# Side-chain requirements of a minibinder against dephospho-CoA kinase

The target was a bacterial dephospho-CoA kinase: MLVIGLTGGIGTGKSEVARLLKAQGAALVGADELGHEAYKPQSKGWHQVVEAFGPEVLTSSGEVDRQTLGKIVFADRAKLEALNRIVHPLIGEAIRDRIGVLAQKGTAVVVVEAALLLEAGWDVHVDEIWVTVAAEDEAVARAVSRGRLTEEEARVRVRSQMAQEDRVERASVVIDNNGSLEELQGRIASLWRQRIDQKP

The starting design was a 75-residue minibinder: SRRRIRRLRARLRRLRRQYRALLRRQARFLRRFRSSGISQQDYVVFMRFINDWMDEVEDEINRVSDELERAERRQ

This is the structural model for those sequences.
Amino acid sequence: MLVIGLTGGIGTGKSEVARLLKAQGAALVGADELGHEAYKPQSKGWHQVVEAFGPEVLTSSGEVDRQTLGKIVFADRAKLEALNRIVHPLIGEAIRDRIGVLAQKGTAVVVVEAALLLEAGWDVHVDEIWVTVAAEDEAVARAVSRGRLTEEEARVRVRSQMAQEDRVERASVVIDNNGSLEELQGRIASLWRQRIDQKP
Amino acid sequence: SRRRIRRLRARLRRLRRQYRALLRRQARFLRRFRSSGISQQDYVVFMRFINDWMDEVEDEINRVSDELERAERRQ
Repeated sequence: MLVIGLTGGIGTGKSEVARLLKAQGAALVGADELGHEAYKPQSKGWHQVVEAFGPEVLTSSGEVDRQTLGKIVFADRAKLEALNRIVHPLIGEAIRDRIGVLAQKGTAVVVVEAALLLEAGWDVHVDEIWVTVAAEDEAVARAVSRGRLTEEEARVRVRSQMAQEDRVERASVVIDNNGSLEELQGRIASLWRQRIDQKP
Repeated sequence: SRRRIRRLRARLRRLRRQYRALLRRQARFLRRFRSSGISQQDYVVFMRFINDWMDEVEDEINRVSDELERAERRQ
């Protein structure tokens, strides 16, 4: 079983590459989704958050209220540390467990998709690191063209991440996404044939 | 109706203000992280938390914007 860690900055098409790899036959493990599941009502993480921060951090429907929890952890380093002690181990454990289940099912390829793969040290779980890249102006243009961000907001957010050069230094494969969707799709299909289908 | 359009526009303005506030909070945190005193694990937890929150606000901005466009076309 090959485990691919897929990461990349905002606007580089990480999620689109994940979708294309799934279409080729990969199983996906979304680390960002596992993070959301860590806060899901009645989960282990949810109970630990309520115990540490009180029920005041919950909405009327029993979900963790990001605004209320954010005010606490943004203002108090000890509270940020407490949140980390709850959430970080749960996500790492969930990644490992999902990979293990997929291995027992005879899965050929697993993609662990994570925006913070390298920063979190989750690369210890993967065989190869694949990085999506795009020129900063292209990444910003994609965010603006979708109507989600102003150019200023998009540029600030792109520049707030780990430098793209630092990600590329860690990469086994670099996926350039400066062209069309069709070009990206062809690139992914070619990579699949070269690295997946040609293995004995 | 015009009342609905006014409510949607007000909602969109609030969401845009919220998004900018989150960007400023992230910038303040990053300055502190780069000047030391914040562990890599705490950096990851903060960045995940705030990025997830900004993504939710972006999604809501998109939903409200689409709804506003539809309401304006019906007028």

The site included a mixed hydrophobic and polar surface around target Phe74, Leu80 and Asn84, a patch at Leu116 and Glu119, and a charged stretch from Arg146 to Arg157. The binder approached it with two helices joined by a short loop. All structures and binding effects described here, however plausible, were computed and not measured. Each candidate carried mutations in the binder and was compared with the incumbent, the best design up to that point.

## 1. E58S and I61R

With E58S and I61R, predicted affinity rose, and the candidate became the incumbent. Binder position 58 exchanged a salt bridge to target Arg157 for a hydrogen bond to the Gly147 backbone. Ile61 had only grazed the target, whereas Arg61 paired with target Glu153, a partner that binder Arg16 relinquished. The new pairing may have offset the losses.

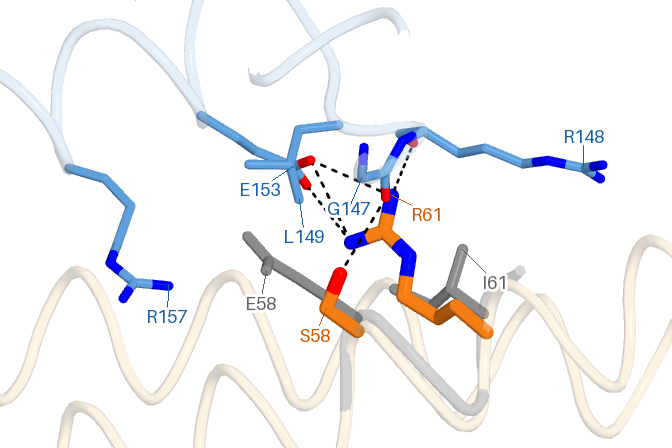
E58S and I61R near target Gly147, Glu153 and Arg157, with old side chains gray, new ones orange and target residues blue. Here and below, any dashes link polar atoms that lie close in one sampled model; a bond that most other predictions lack is treated as absent in the text.

## 2. Q41D, V45T and N62A

The combination Q41D, V45T and N62A was computed to be favorable and was carried forward. Binder Asp41 lost the glutamine's hydrogen bond to target Asn84, but Thr45 supplied one while still packing against target Leu83. Threonine resembles valine with an added capacity for hydrogen bonding, which plausibly suited this partly polar surface. Ala62 largely withdrew from target Arg148.

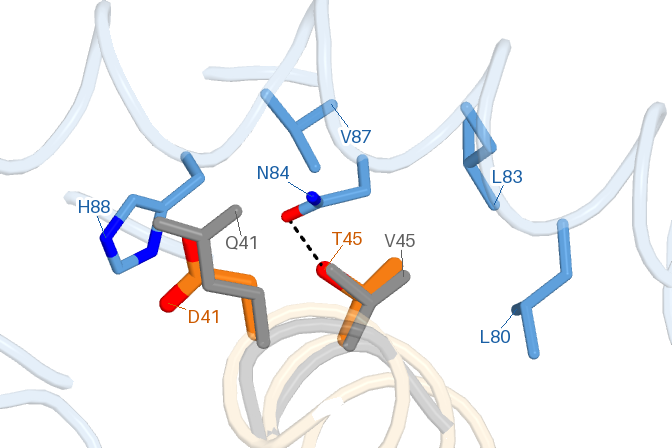
V45T and Q41D beside target Leu83, Asn84 and His88.

## 3. D42S, V44I and N51S

Predicted affinity fell with D42S, V44I and N51S, so the incumbent stood. Binder Ser42 removed a like-charge approach to target Glu81, Ile44 still rested on target Glu119 and Ala120, and Ser51 kept a backbone hydrogen bond to target Arg157. These contacts did not explain the decline.

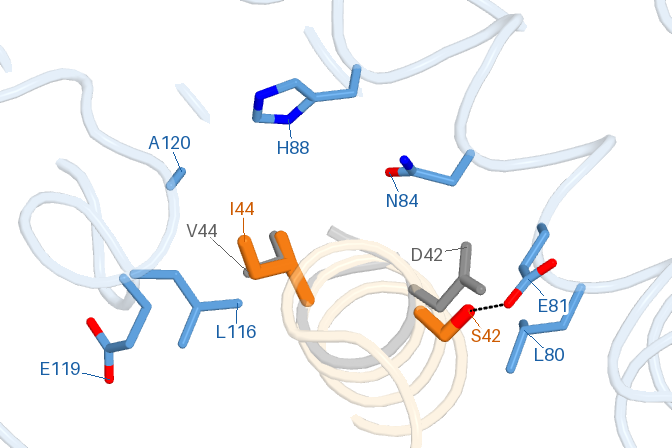
V44I and D42S near target Leu80, Glu81, Glu119 and Ala120.

## 4. Y43N and R48I

Y43N with R48I was computed to be unfavorable and was discarded. Binder Tyr43 had lain against target Glu119, while the smaller asparagine made no lasting contact. Position 48 moved from target Ile91 to Trp122. Loss of the aromatic surface was a possible cause, though neither mutation was tested alone.

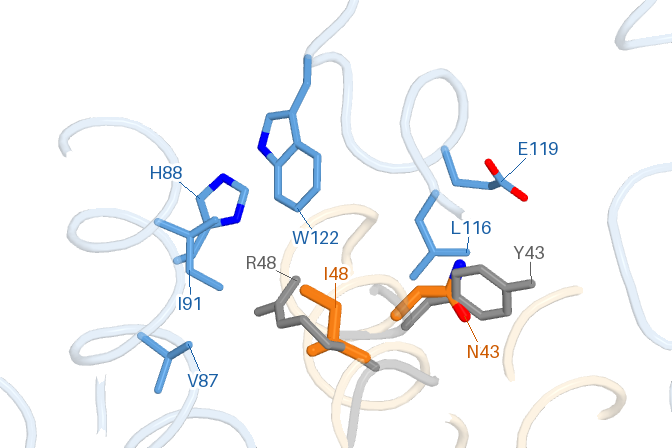
R48I and Y43N near target Ile91, Glu119 and Trp122.

## 5. R48F, D52A and R61F

R48F, D52A and R61F produced a large fall in predicted affinity and were set aside. Binder Phe48 added packing against target Asp32 and Gly35, but Ala52 could not hydrogen-bond to target His36. Phe61 merely leaned on target Arg148, surrendering a hydrogen bond to that residue's backbone and the salt bridge to Glu153. These polar losses probably outweighed the added packing.

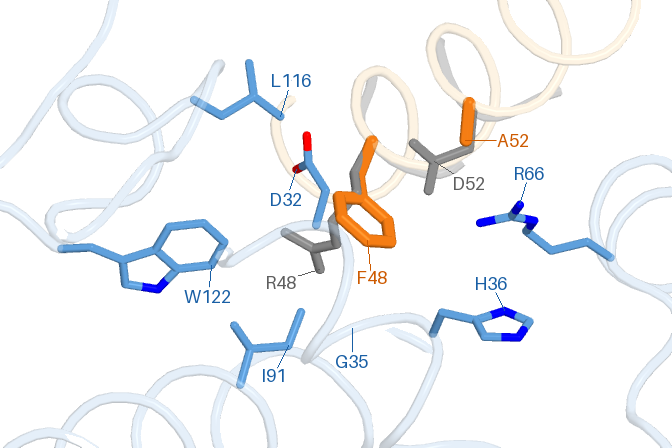
R48F and D52A near target Asp32, Gly35, His36 and Arg66.

## 6. R32W and S65Y

Predicted affinity was essentially unchanged by R32W and S65Y, and the incumbent remained. Binder Trp32 removed a positive charge near target Arg77 but scarcely reached the surface. Tyr65 packed against target Arg148, as serine had. Large rings apparently offered little at these peripheral positions.

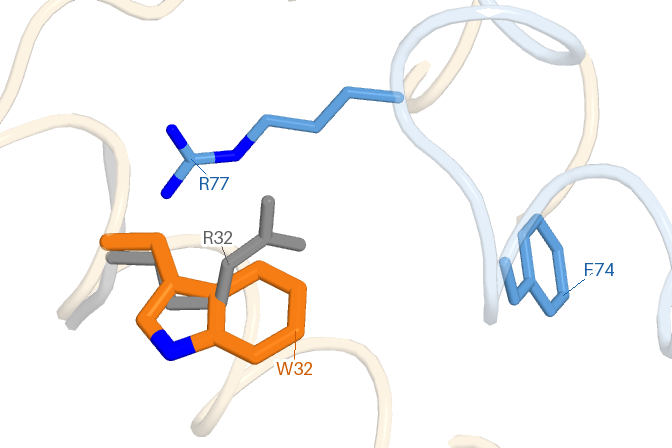
R32W beside target Phe74 and Arg77.

## 7. Y19R, D42E and F46Q

Y19R, D42E and F46Q were computed to be strongly unfavorable and were rejected. No reliable binding arrangement emerged, so new contacts could not be assigned. In the incumbent, binder Tyr19 had covered target Leu149 and Glu153 and hydrogen-bonded to Arg157, while Asp42 lay against target Leu80 and Glu81, and Phe46 against Phe74 and Leu80. Removing both rings may have cost essential packing.

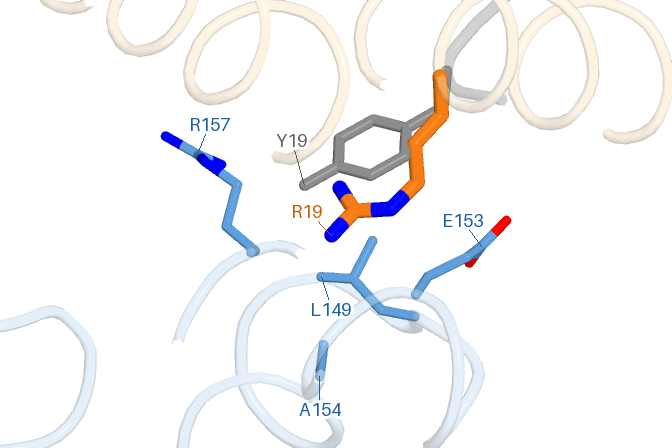
Y19R, laid onto the earlier design's pose, near target Leu149, Glu153 and Arg157.

## 8. I38M, R48F and S58E

Predicted affinity rose with I38M, R48F and S58E, making this candidate the incumbent. The restored binder Glu58 formed salt bridges to target Arg146 and Arg157, where serine had by now made only glancing contact. Phe48 packed against target Asp32, and Met38, like isoleucine, just brushed target Arg77. Charge pairing offered the clearest explanation, and the earlier gain may have come despite E58S. Likewise, Phe48 alone seemed unlikely to explain the fall in candidate 5.

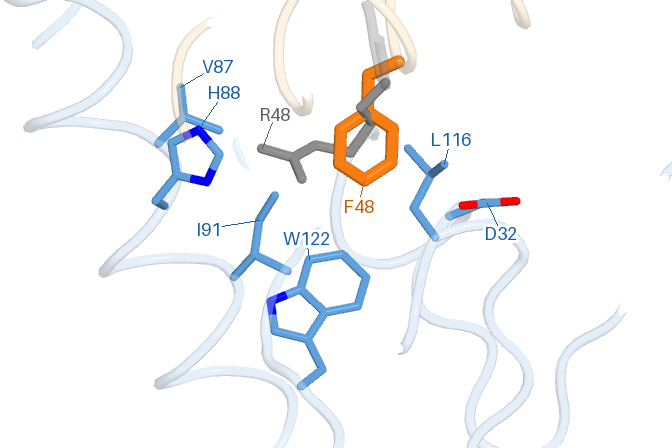
R48F among target Asp32, Ile91 and Trp122.

## 9. D42T, M47D and E69Y

A steep fall in predicted affinity followed D42T, M47D and E69Y, none of which was retained. Binder Thr42 lost the hydrogen bond that aspartate now made to target Asn84, and Tyr69 abandoned a salt bridge to target Arg148. Asp47 replaced methionine against target Leu116, probably paying to shed water beside a nonpolar partner. Each could have contributed.

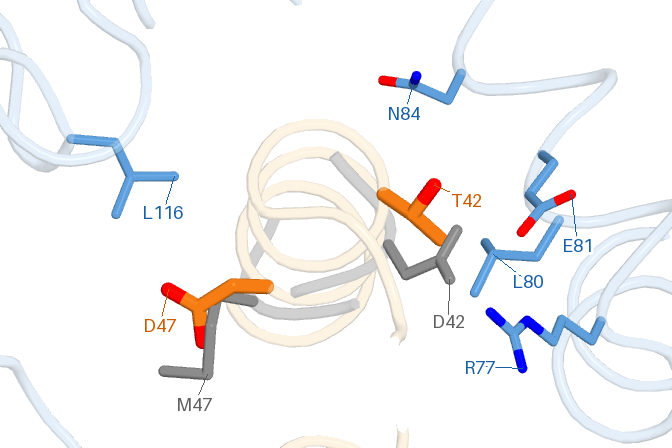
D42T and M47D near target Leu80, Asn84 and Leu116.

## 10. R25L, F46S and R61N

The candidate bearing R25L, F46S and R61N was computed to be unfavorable and was dropped. Binder Leu25 gained packing on target Phe74, but Ser46 largely vacated that ring. Asn61 hydrogen-bonded to the target's Gly147 backbone in place of Arg148 and lost both Leu149 and Glu153. A short, neutral amide apparently could not replace arginine's reach and charge.

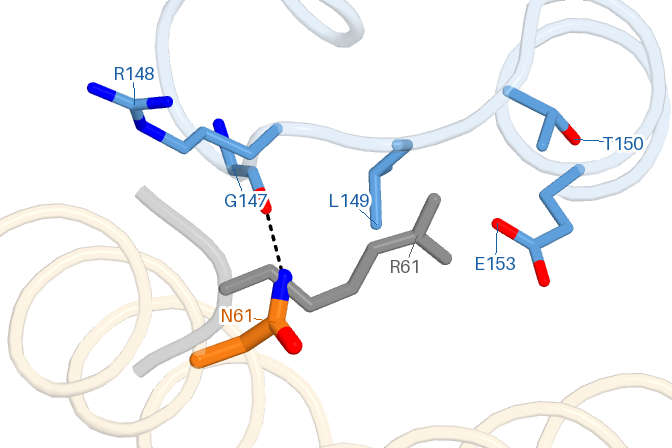
R61N near target Gly147, Arg148, Leu149 and Glu153.

## 11. M38V, Q40N and M47I

M38V, Q40N and M47I lowered predicted affinity, leaving the incumbent in place. Binder Val38 still skimmed target Arg77, Asn40 kept the hydrogen bond to the Glu119 backbone, and Ile47 still met Leu116. Elsewhere, binder Gln26 lost its hydrogen bond to target Ser160, but the contacts gave no clear cause.

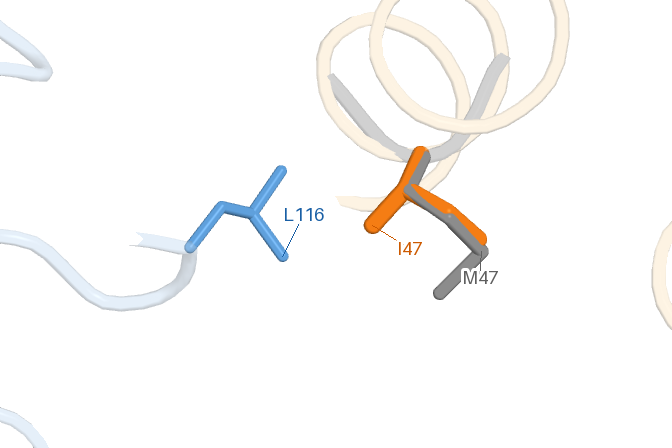
M47I against target Leu116.

## 12. M38Q and E58V

With M38Q and E58V, predicted affinity fell sharply, and the pair was discarded. Binder Gln38 gained packing against target Arg77, whereas Val58 forfeited the salt bridges to target Arg146 and Arg157. Binder Asn51 also lost its hydrogen bond to that last arginine. The result supported the inference that this basic patch preferred an acid at position 58.

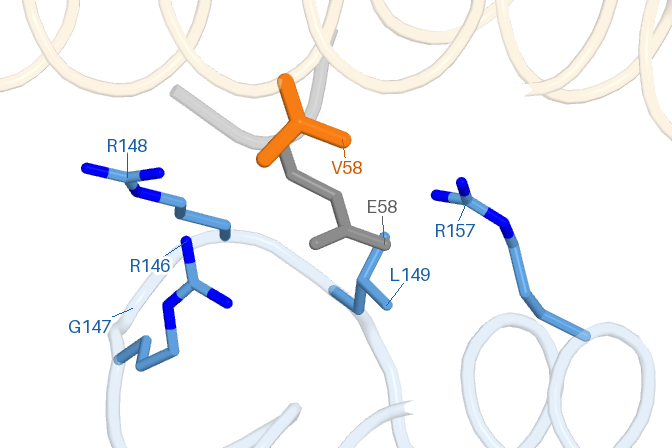
E58V near target Arg146, Leu149 and Arg157.

## 13. G37A, Q40E and D52A

G37A, Q40E and D52A were together computed to be unfavorable and went no further. Binder Ala37 lost a marginal contact with target Arg77. Glu40 no longer hydrogen-bonded to the backbone of target Glu119, perhaps because the acids repelled. Ala52 gave up both the hydrogen bond to target His36 and a salt bridge to Arg66, echoing candidate 5.

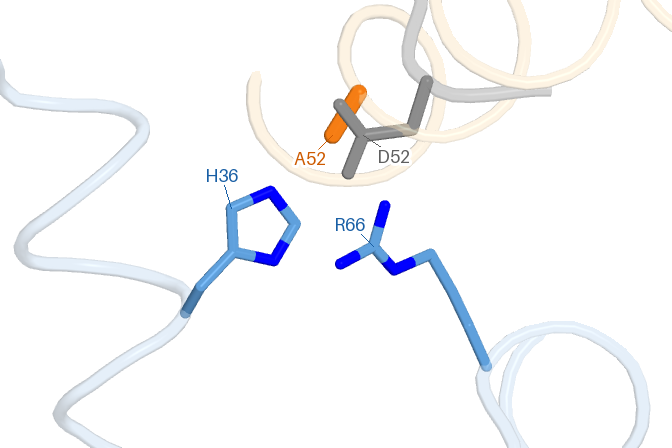
D52A beside target His36 and Arg66.

## 14. Q40L and D42Y

Predicted affinity fell for Q40L with D42Y, and the incumbent was kept. Binder Leu40 packed against target Glu119 without bonding to its backbone. Tyr42 spread across target Arg77, Leu80 and Glu81 but lost the hydrogen bond to Asn84. Broader packing seemed a poor substitute for these directed polar contacts.

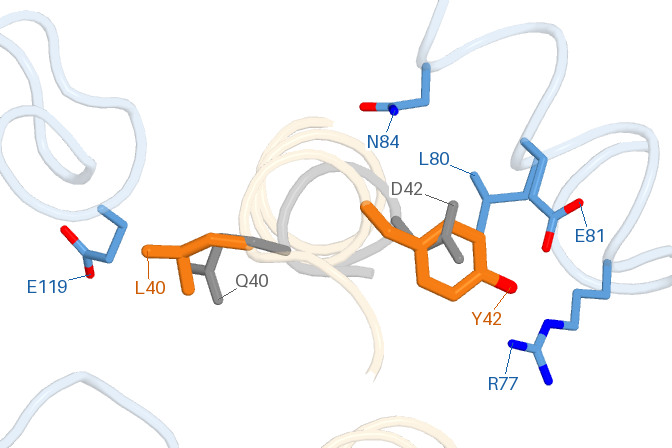
D42Y and Q40L near target Arg77, Leu80, Glu81, Asn84 and Glu119.

## 15. L23Y, Y43W and D59T

The set L23Y, Y43W and D59T was computed to be highly unfavorable and was not adopted. The modelled complex was too uncertain to interpret. Binder Leu23 had fitted against target Glu153 and Val156, and Tyr43 against Glu119, while Asp59 had no persistent partner. The larger side chains may have crowded the interface.

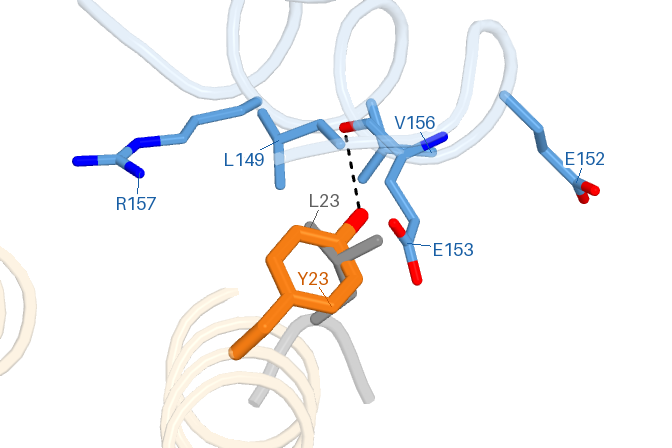
L23Y near target Glu153, Val156 and Arg157.

## 16. N51S, S65D and D66S

N51S, S65D and D66S brought a fall in predicted affinity and were rejected. The salt bridge to target Arg148 shifted from binder position 66 to Asp65, with Ser66 retaining a hydrogen bond. Ser51 bonded to target Arg157 through the binder backbone, where asparagine had used its side chain. N51S had also accompanied the decline in candidate 3, although it was never isolated.

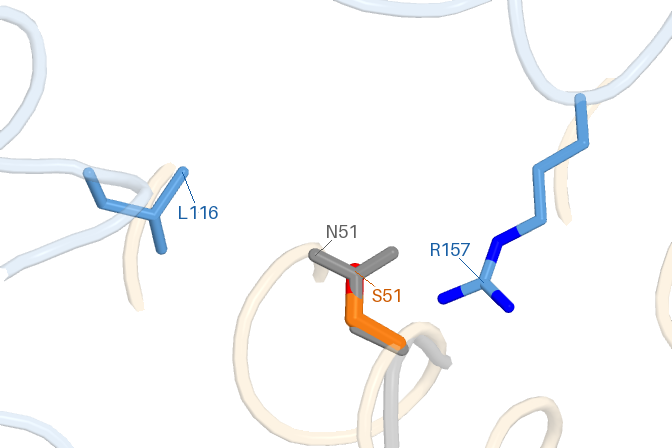
N51S near target Leu116 and Arg157.

## 17. D66N and R74A

D66N and R74A were computed to be roughly neutral, so the incumbent stayed. Binder Asn66 replaced the salt bridge to target Arg148 with a hydrogen bond, and binder position 74 had no stable contact before or after. The charge at position 66 appeared dispensable, perhaps because binder Glu69 paired with the same arginine.

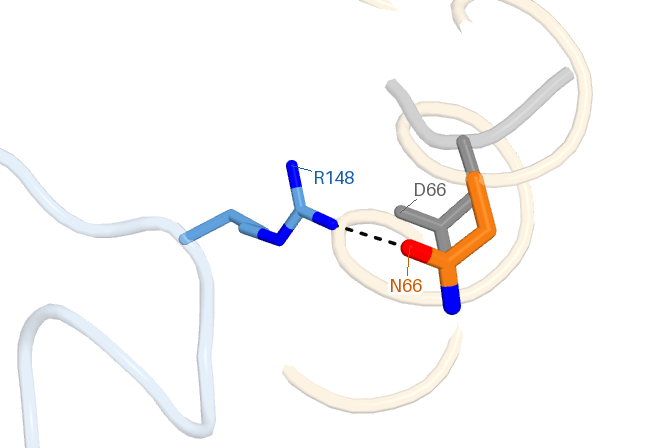
D66N beside target Arg148.

## 18. Q26S and A62R

Predicted affinity fell greatly with Q26S and A62R, which were not kept. Binder Ser26 lost glutamine's hydrogen bond to target Ser160. Ala62 had sat close to target Arg146, Gly147 and Arg148, but Arg62 found no steady partner and may have been repelled. Binder Tyr19 and Leu23 also lost packing, suggesting a wider displacement.

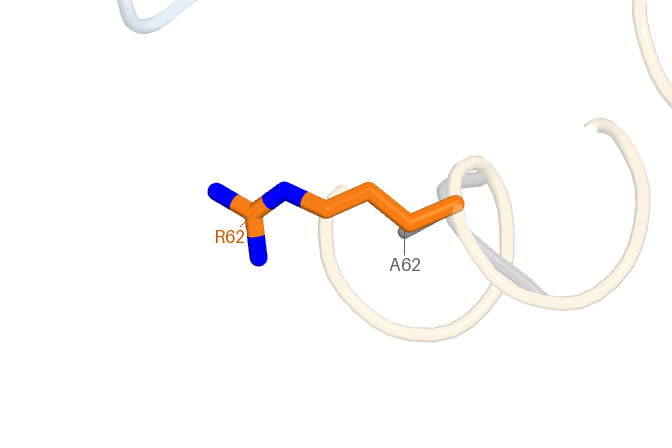
A62R, with the old binder laid onto the new pose and no target residue close enough to be drawn.

## The final design and the target's preferences

Candidate 8 was the best overall, with a confidently modelled interface and a predicted affinity far above that of the start. It carried I38M, Q41D, V45T, R48F, I61R and N62A, with Glu58 restored: SRRRIRRLRARLRRLRRQYRALLRRQARFLRRFRSSGMSQDDYVTFMFFINDWMDEVEDERARVSDELERAERRQ

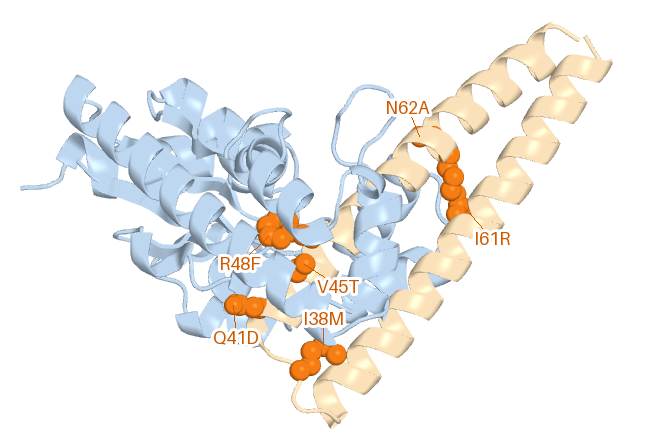
The final complex, with the target pale blue, the binder pale orange and side chains differing from the start as orange spheres.

Because mutations were made in groups, preferences at single positions remained inferences. The predictions favored a second helix with charges matched to the target: binder Glu58 between target Arg146 and Arg157, Asp52 at target His36 and Arg66, and Arg61 reaching target Glu153. They also favored hydrogen bonds from binder Gln40 to the target's Glu119 backbone, Asp42 and Thr45 to Asn84, Asn51 to Arg157, and Gln26 to Ser160.

For packing, the predictions favored an aromatic at binder position 46 against target Phe74, alongside the untested binder Phe49 and Trp53. Binder Met47 suited target Leu116, and Tyr19, Leu23 and Tyr43 were best left as they were. Binder positions 32, 65, 66 and 74 appeared more tolerant.

The changes to avoid, on this computed evidence, were neutralizing binder positions 52, 58 or 61, placing an acid against target Leu116 or Glu119, adding arginine beside the target's Arg146–Arg148 stretch at binder position 62, and trading established hydrogen bonds for bulk.